Side-chain replacements in a nanobody designed against a Bacillus DUF3850 domain-containing protein

Target, a DUF3850 domain-containing protein from Bacillus: MPIRHKLKILPEYFDCVCNDEKTFEIRKNDRGFKVGDLLELYEYIPEKDEYTGRVVIREVTYMTDYAQKDNYVVMAINRLSLIENGAKEAERLSKEIQKHVNSMRRKKREAAE

Starting nanobody, numbered sequentially along the chain: EVQLVESGGGLVQAGGSLGLSCSASGLTFSLNIMGWYRQAPGKQREFVARISNRGRTRYADTVKGRFTISRDNAKNTVYLQMNSLKPEDTAVYYCSSILSADYSYWGQGTLVTVSS

In silico complex, binder last:
Amino acid sequence: MPIRHKLKILPEYFDCVCNDEKTFEIRKNDRGFKVGDLLELYEYIPEKDEYTGRVVIREVTYMTDYAQKDNYVVMAINRLSLIENGAKEAERLSKEIQKHVNSMRRKKREAAE
Amino acid sequence: EVQLVESGGGLVQAGGSLGLSCSASGLTFSLNIMGWYRQAPGKQREFVARISNRGRTRYADTVKGRFTISRDNAKNTVYLQMNSLKPEDTAVYYCSSILSADYSYWGQGTLVTVSS
Repeated sequence: MPIRHKLKILPEYFDCVCNDEKTFEIRKNDRGFKVGDLLELYEYIPEKDEYTGRVVIREVTYMTDYAQKDNYVVMAINRLSLIENGAKEAERLSKEIQKHVNSMRRKKREAAE
Repeated sequence: EVQLVESGGGLVQAGGSLGLSCSASGLTFSLNIMGWYRQAPGKQREFVARISNRGRTRYADTVKGRFTISRDNAKNTVYLQMNSLKPEDTAVYYCSSILSADYSYWGQGTLVTVSS
């Protein structure tokens, strides 16, 4: 069963991933990323410590650490359409993740009040 | 090797203006988000402004309307124009090239002192 990795992504890069303009992620491989795993990319504003509420899911289809800083990997990311019924499954997972993100934002807002 | 070199820091009177610049080498400048952060004595480094590879800007609430970030991709340079300076703007200002949420390059910083 593929592992689902939760990652924060800046708003400026989030749109590029959603539009398939940015089809890769470079990350420190402290989570043991593997081909076939899923990336849950949560749009996040670091200076506010705040999630925007948007999330996108991608599948890791290729990896390399060639010419990278130690412990960093480049991951090619694709829509789940490479899996049978991937578009339908991606929509289902996105709805479940959106509920989770909304819950986290509500709890954080309530704790700060 | 990646290098980010800030310049333009100095002493300025409150209400004055100062322009910072950051020259980048050893990376593809036009592809990266570039940013400015600052650290006052005894405080944590805080966000000031960033500019995307497409020119979209974001600012900390404390500097909105007073500071302007811009970039010149032909010169591999990012700028921070600081107007209506206040003593609380006193800090070491750092340039950053932001490749992902957890992968950034940093300059060594330039000191800005705003006197009353």

Nothing was measured at the bench; all structures and effects on binding are model predictions.

1. The first candidate, I98Q in CDR3, scored below the starting sequence. I98 had formed a backbone hydrogen bond with target Y13, whereas the glutamine variant could not be placed reliably on the target. No specific contact could therefore be blamed, and the starting design remained the parent sequence.

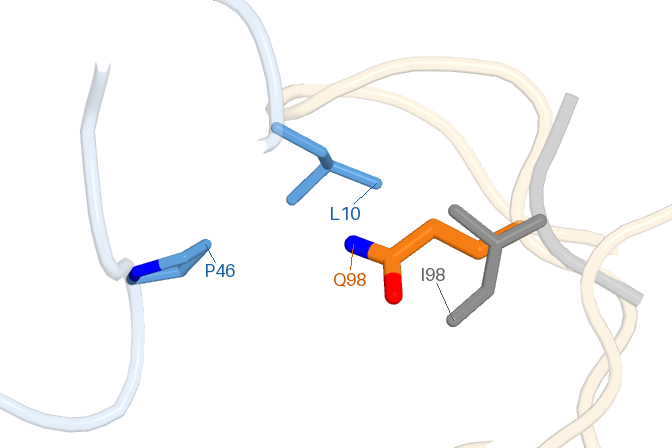
I98Q near target L10 and P46, with the old side chain in gray, the new one in orange and target residues in blue. Here and below, any dashes link polar atoms that lie close in one sampled model; the discussion ignores those that don't recur across predictions.

2. L99I/A101I, both in CDR3, scored above the parent sequence and replaced it. L99 had only grazed target Y13, while I99 rested against target I26. A101 had contacted target K8, and the larger I101 also reached L10, Y44 and P46. Fuller coverage of nonpolar surface probably helped, although this candidate could not separate the two replacements.

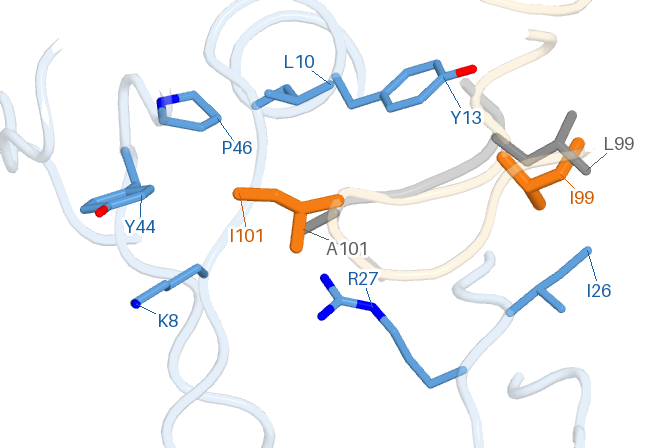
L99I/A101I with target K8, L10, Y13, I26, Y44 and P46.

3. With S100D in CDR3, the candidate scored below the parent sequence. S100 had hydrogen-bonded to the backbone of target I26 and lain against target R27. Aspartate added a salt bridge to R27 but gave up that hydrogen bond and sat near the similarly charged target E25. A backbone bond to target Y13 also shifted from binder I33 to I99. The salt bridge apparently did not repay these costs.

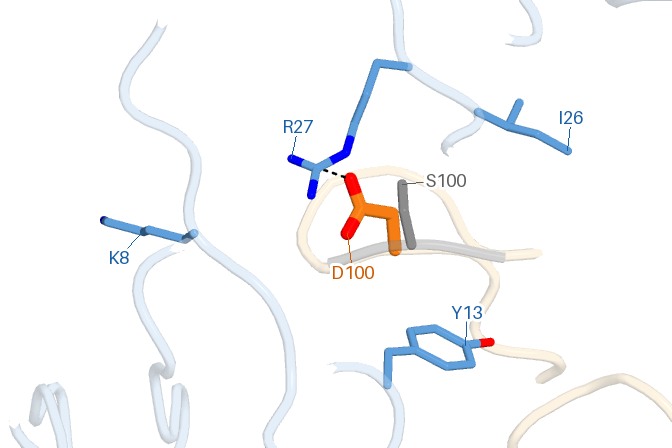
S100D with target K8, Y13, I26 and R27.

4. Y103F in CDR3 scored far below the parent sequence. Tyrosine had lain against target I26, K69 and Y72; phenylalanine kept K69 and Y72 but lost I26, and binder I101 lost target L10. The two side chains differ only by a hydroxyl, which may help seat the ring and its loop, although no hydrogen bond was identified for it.

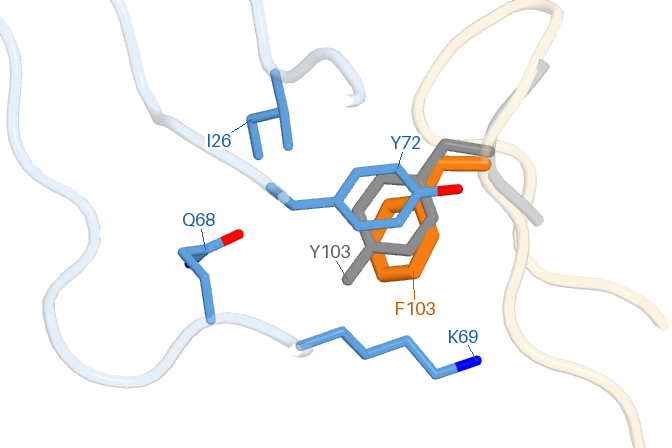
Y103F with target I26, Q68, K69 and Y72.

5. The CDR2 replacement R54K scored above the parent sequence and was carried forward. Arginine and lysine both formed a salt bridge with target E21, so the positive charge continued to meet an acidic partner. The contacts did not explain the preference for lysine.

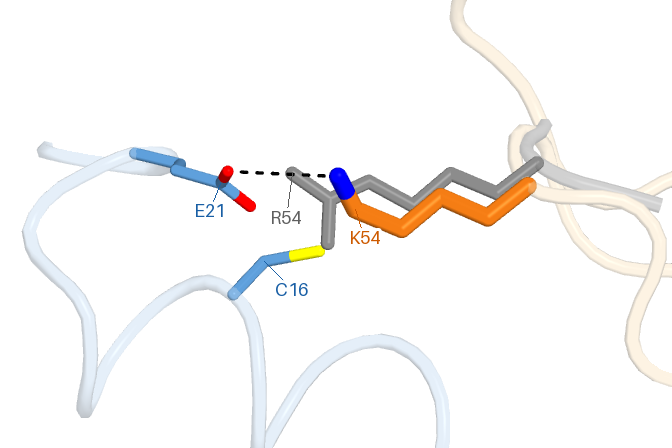
R54K with target C16 and E21.

6. R50K/Y103S, spanning CDR2 and CDR3, scored far below the parent sequence. K50 preserved the arginine's salt bridges to target E12 and E47, but the small S103 held none of the tyrosine's contacts. Binder R58 lost its bridge to E12 and lay near the positive target K48, while backbone bonding to target Y13 passed from binder I33 and I98 to I99. Removal of the ring was the likelier cause, though neither replacement was tested alone.

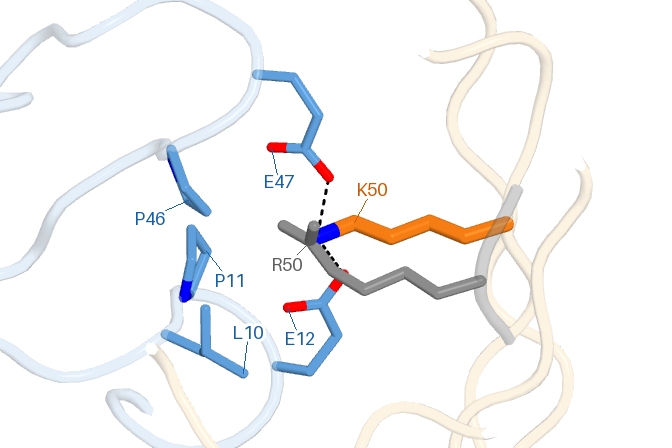
R50K with target L10, P11, E12, P46 and E47.

7. N32W in CDR1 scored above the parent sequence. Asparagine had made only marginal contact with target Y13, whereas tryptophan lay against target F24. The large indole ring probably helped by covering an aromatic surface beyond the reach of the short polar side chain. The new parent sequence carried N32W/R54K/L99I/A101I.

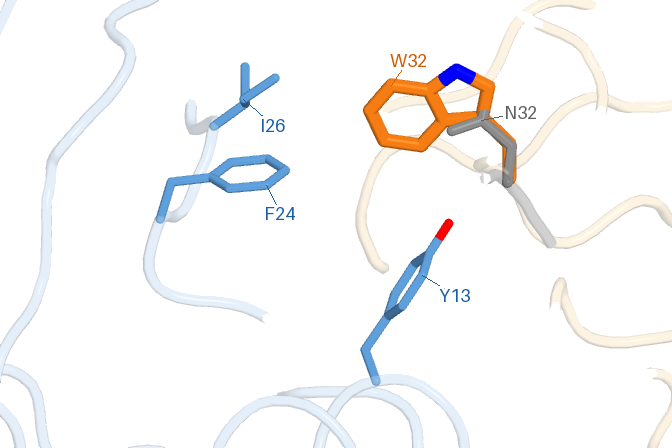
N32W with target Y13, F24 and I26.

8. Introduced into this updated parent sequence, I98Q scored far below it. Q98 kept the backbone hydrogen bond to target Y13 and gained contact with target L10. However, binder W32 lost target F24, and binder I33 lost both its own contact with L10 and its backbone bond to Y13. A longer, polar side chain here may have unsettled the neighbouring CDR1.

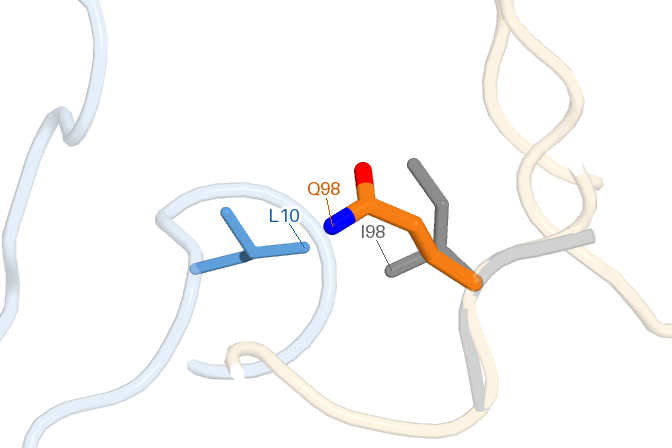
I98Q with target L10.

9. The pair R56Q/I98Q scored below the parent sequence. In CDR2, the salt bridge from R56 to target D15 gave way to faint contact with E12 and D15. Q98 again met target L10 and bonded to Y13, but CDR1 kept its contacts. Because the deficit was smaller than with I98Q alone, it could not simply be assigned to the missing salt bridge.

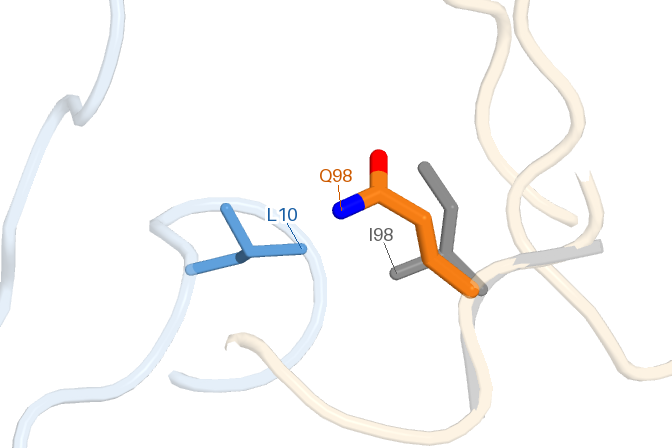
I98Q with target L10.

10. Y103D scored far below the parent sequence. Aspartate formed a salt bridge with target K69 and a hydrogen bond with target Y72, but lacked the tyrosine's contact with I26. Binder W32 also lost target F24, and binder I33 lost L10 and its backbone bond to Y13. The new polar interactions seemed a poor substitute for a ring spanning the site.

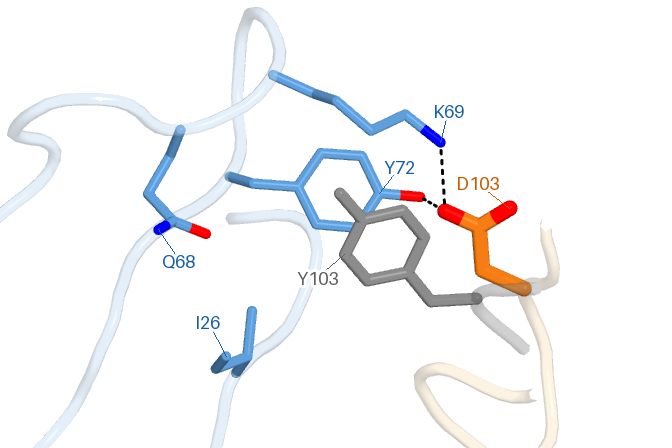
Y103D with target I26, Q68, K69 and Y72.

11. T57A in CDR2 scored about level with the parent sequence, which was retained. Neither threonine nor alanine made persistent contact with the target, consistent with a position that contributed little to the interface.

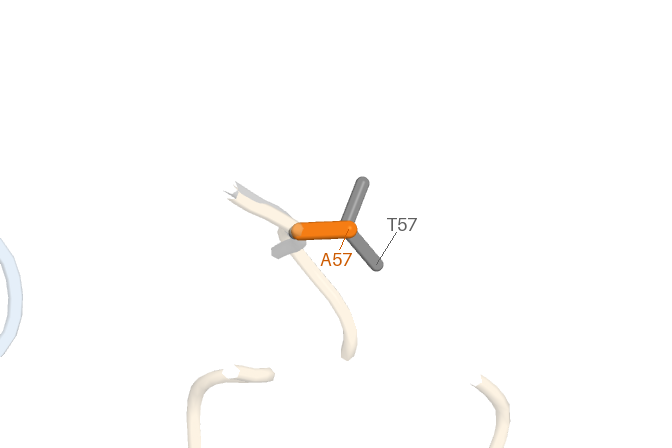
T57A, with no target residue close enough to be drawn.

12. Restoring the original leucine with I99L gave a candidate that scored far below the parent sequence. Contact with target I26 was exchanged for a backbone hydrogen bond to target Y13. Binder I101 gained target I9, but binder W32 lost F24, and binder I33 lost L10 and its own bond to Y13. Since leucine and isoleucine are isomers, shape probably mattered: branching next to the backbone may have held CDR3 in a position compatible with CDR1.

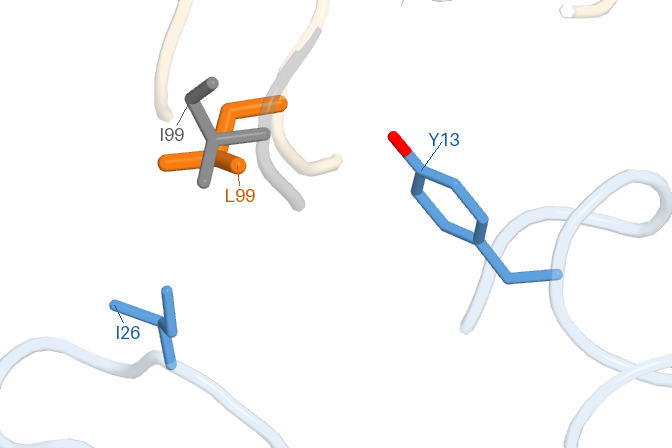
I99L with target Y13 and I26.

13. I33E/I101M scored far below the parent sequence. Binder I33 in CDR1 had contacted target L10, E12 and Y13, and binder I101 had contacted K8, L10, Y44 and P46. The variant yielded no dependable binding arrangement. A glutamate beside target E12 and nonpolar L10 could have been unfavorable, but its effect was not separable from that of the methionine.

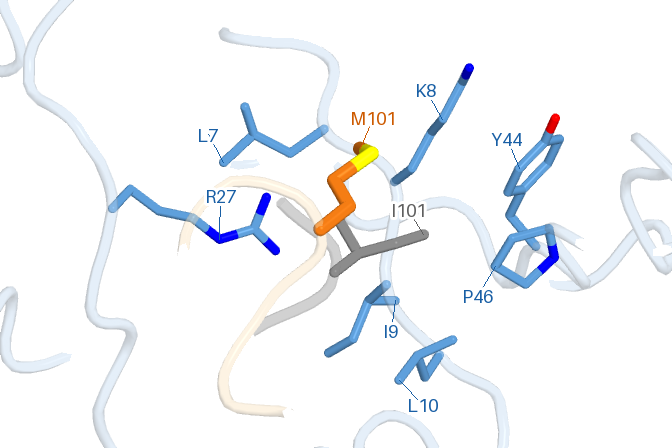
I101M, laid onto the parent sequence's pose, with target K8, L10, Y44 and P46.

14. The I33L/R56Q candidate scored below the parent sequence. L33 stayed against target E12 and Y13 but lost L10 and the backbone bond to Y13, while binder W32 lost target F24. Q56 only brushed target E12, leaving D15 without the arginine's salt bridge. Either the altered CDR1 fit or the missing charge could have been responsible.

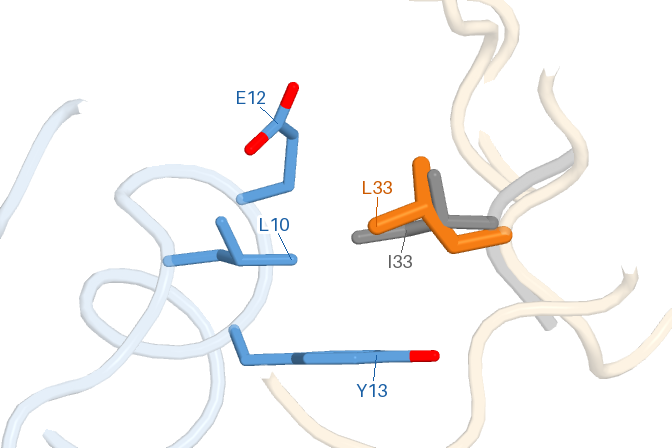
I33L with target L10, E12 and Y13.

15. Combining I99M/Y103D produced a candidate that scored far below the parent sequence. M99 only skimmed target Y13, and D103 bridged to target K69 and touched Y72, so neither position retained target I26. Binder S100 lost its hydrogen bond to the I26 backbone, and binder W32 lost target F24. Release of I26 was a plausible cause, but Y103D alone had already been very costly, leaving the methionine's share unknown.

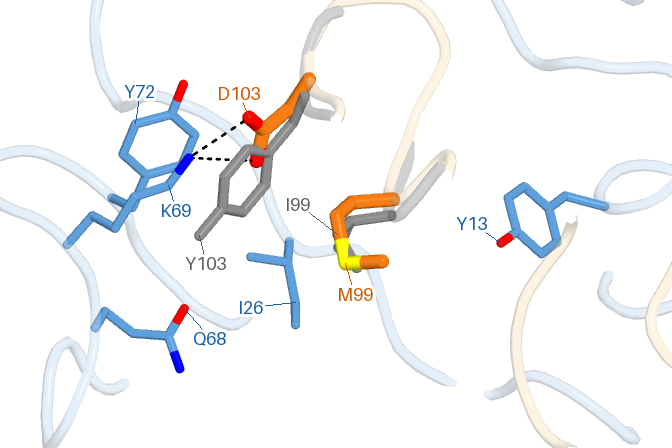
I99M/Y103D with target Y13, I26, Q68, K69 and Y72.

16. W32V scored below the parent sequence. Valine gave up target F24 and, like the original asparagine, made only slight contact with target Y13; binder I33 also lost target L10. Nonpolar character alone thus appeared insufficient without the reach of the tryptophan ring.

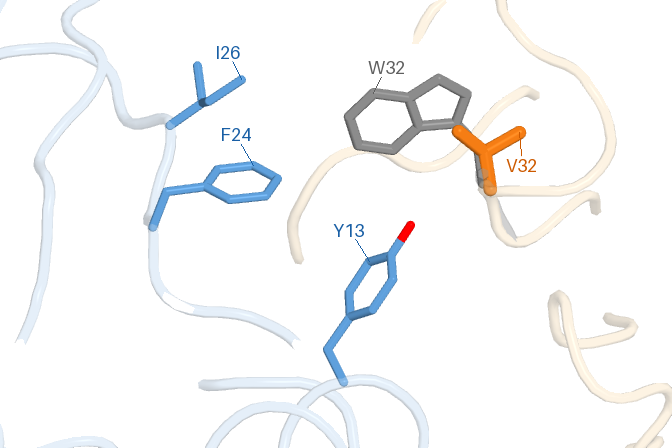
W32V with target Y13, F24 and I26.

17. I33V/R50D scored far below the parent sequence. The smaller V33 kept its contact and backbone bond with target Y13 but lost L10 and E12. D50 forfeited the salt bridges to target E12 and E47 and placed a negative charge near E12. Charge reversal against this acidic patch was probably damaging, although the valine may also have contributed.

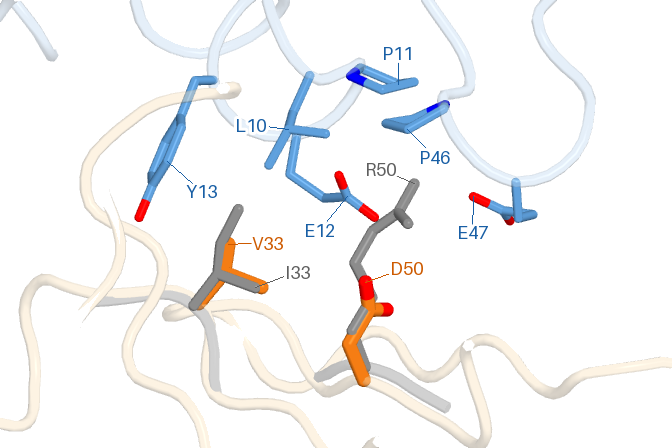
I33V/R50D with target L10, P11, E12, Y13, P46 and E47.

18. S52K/I101L scored far below the parent sequence. In CDR2, K52 touched target E12 as serine had, without forming a salt bridge. L101 met the same target residues as isoleucine: K8, L10, Y44 and P46. The contacts did not account for the drop, and neither replacement could be singled out.

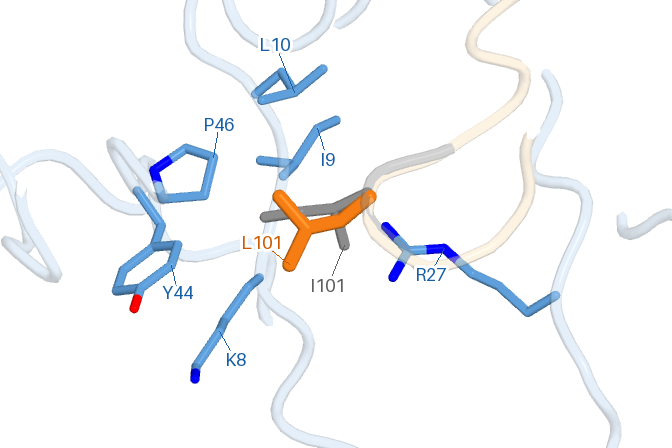
I101L with target K8, L10, Y44 and P46.

The best design overall was candidate 7, carrying N32W/R54K/L99I/A101I. It scored far above the starting design, and its interface was predicted with confidence.

Final nanobody sequence: EVQLVESGGGLVQAGGSLGLSCSASGLTFSLWIMGWYRQAPGKQREFVARISNKGRTRYADTVKGRFTISRDNAKNTVYLQMNSLKPEDTAVYYCSSIISIDYSYWGQGTLVTVSS

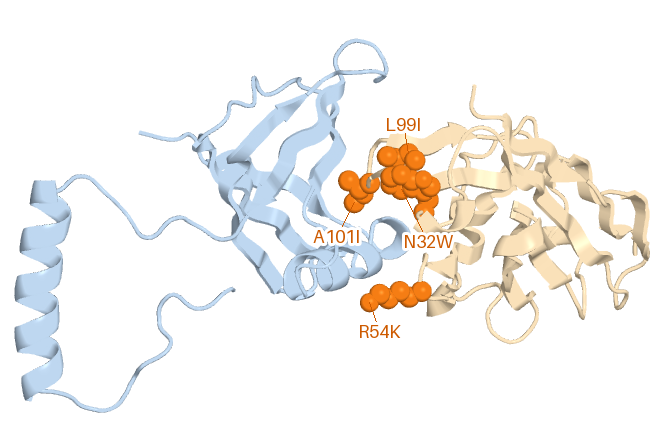
The final complex, with the target in pale blue, the binder in pale orange and side chains that differ from the start as orange spheres.

Against this target, the predictions favored closely fitted nonpolar and aromatic side chains in CDR1 and CDR3. Single replacements supported a large ring at binder position 32 to reach target F24, isoleucine at 99 against target I26, and tyrosine at 103 across target I26, K69 and Y72. They also supported isoleucine over glutamine at 98 and serine over aspartate at 100, where it bonded to the target's I26 backbone. Binder I33, against target L10, E12 and Y13, and binder I101, against target K8, L10, Y44 and P46, filled out this surface, although both were changed only alongside other positions.

The favored design also met the target's acidic residues with positive charges in CDR2: R50 with E12 and E47, K54 with E21, R56 with D15, and R58 with E12. Of these, only lysine over arginine at 54 was tested alone. Binder S52 and framework F47 lay against target E12 and E47, respectively, while binder position 57 tolerated alanine.

The predictions argued against acidic residues at binder positions 100 and 103, even when they gained a salt bridge, and less directly at 33 and 50, near target E12. They also discouraged shrinking W32 or treating Y103F and I99L as harmless substitutions. New contacts generally did not pay when they came at the expense of the hold on target F24 and I26 or the backbone bond from binder I33 to target Y13.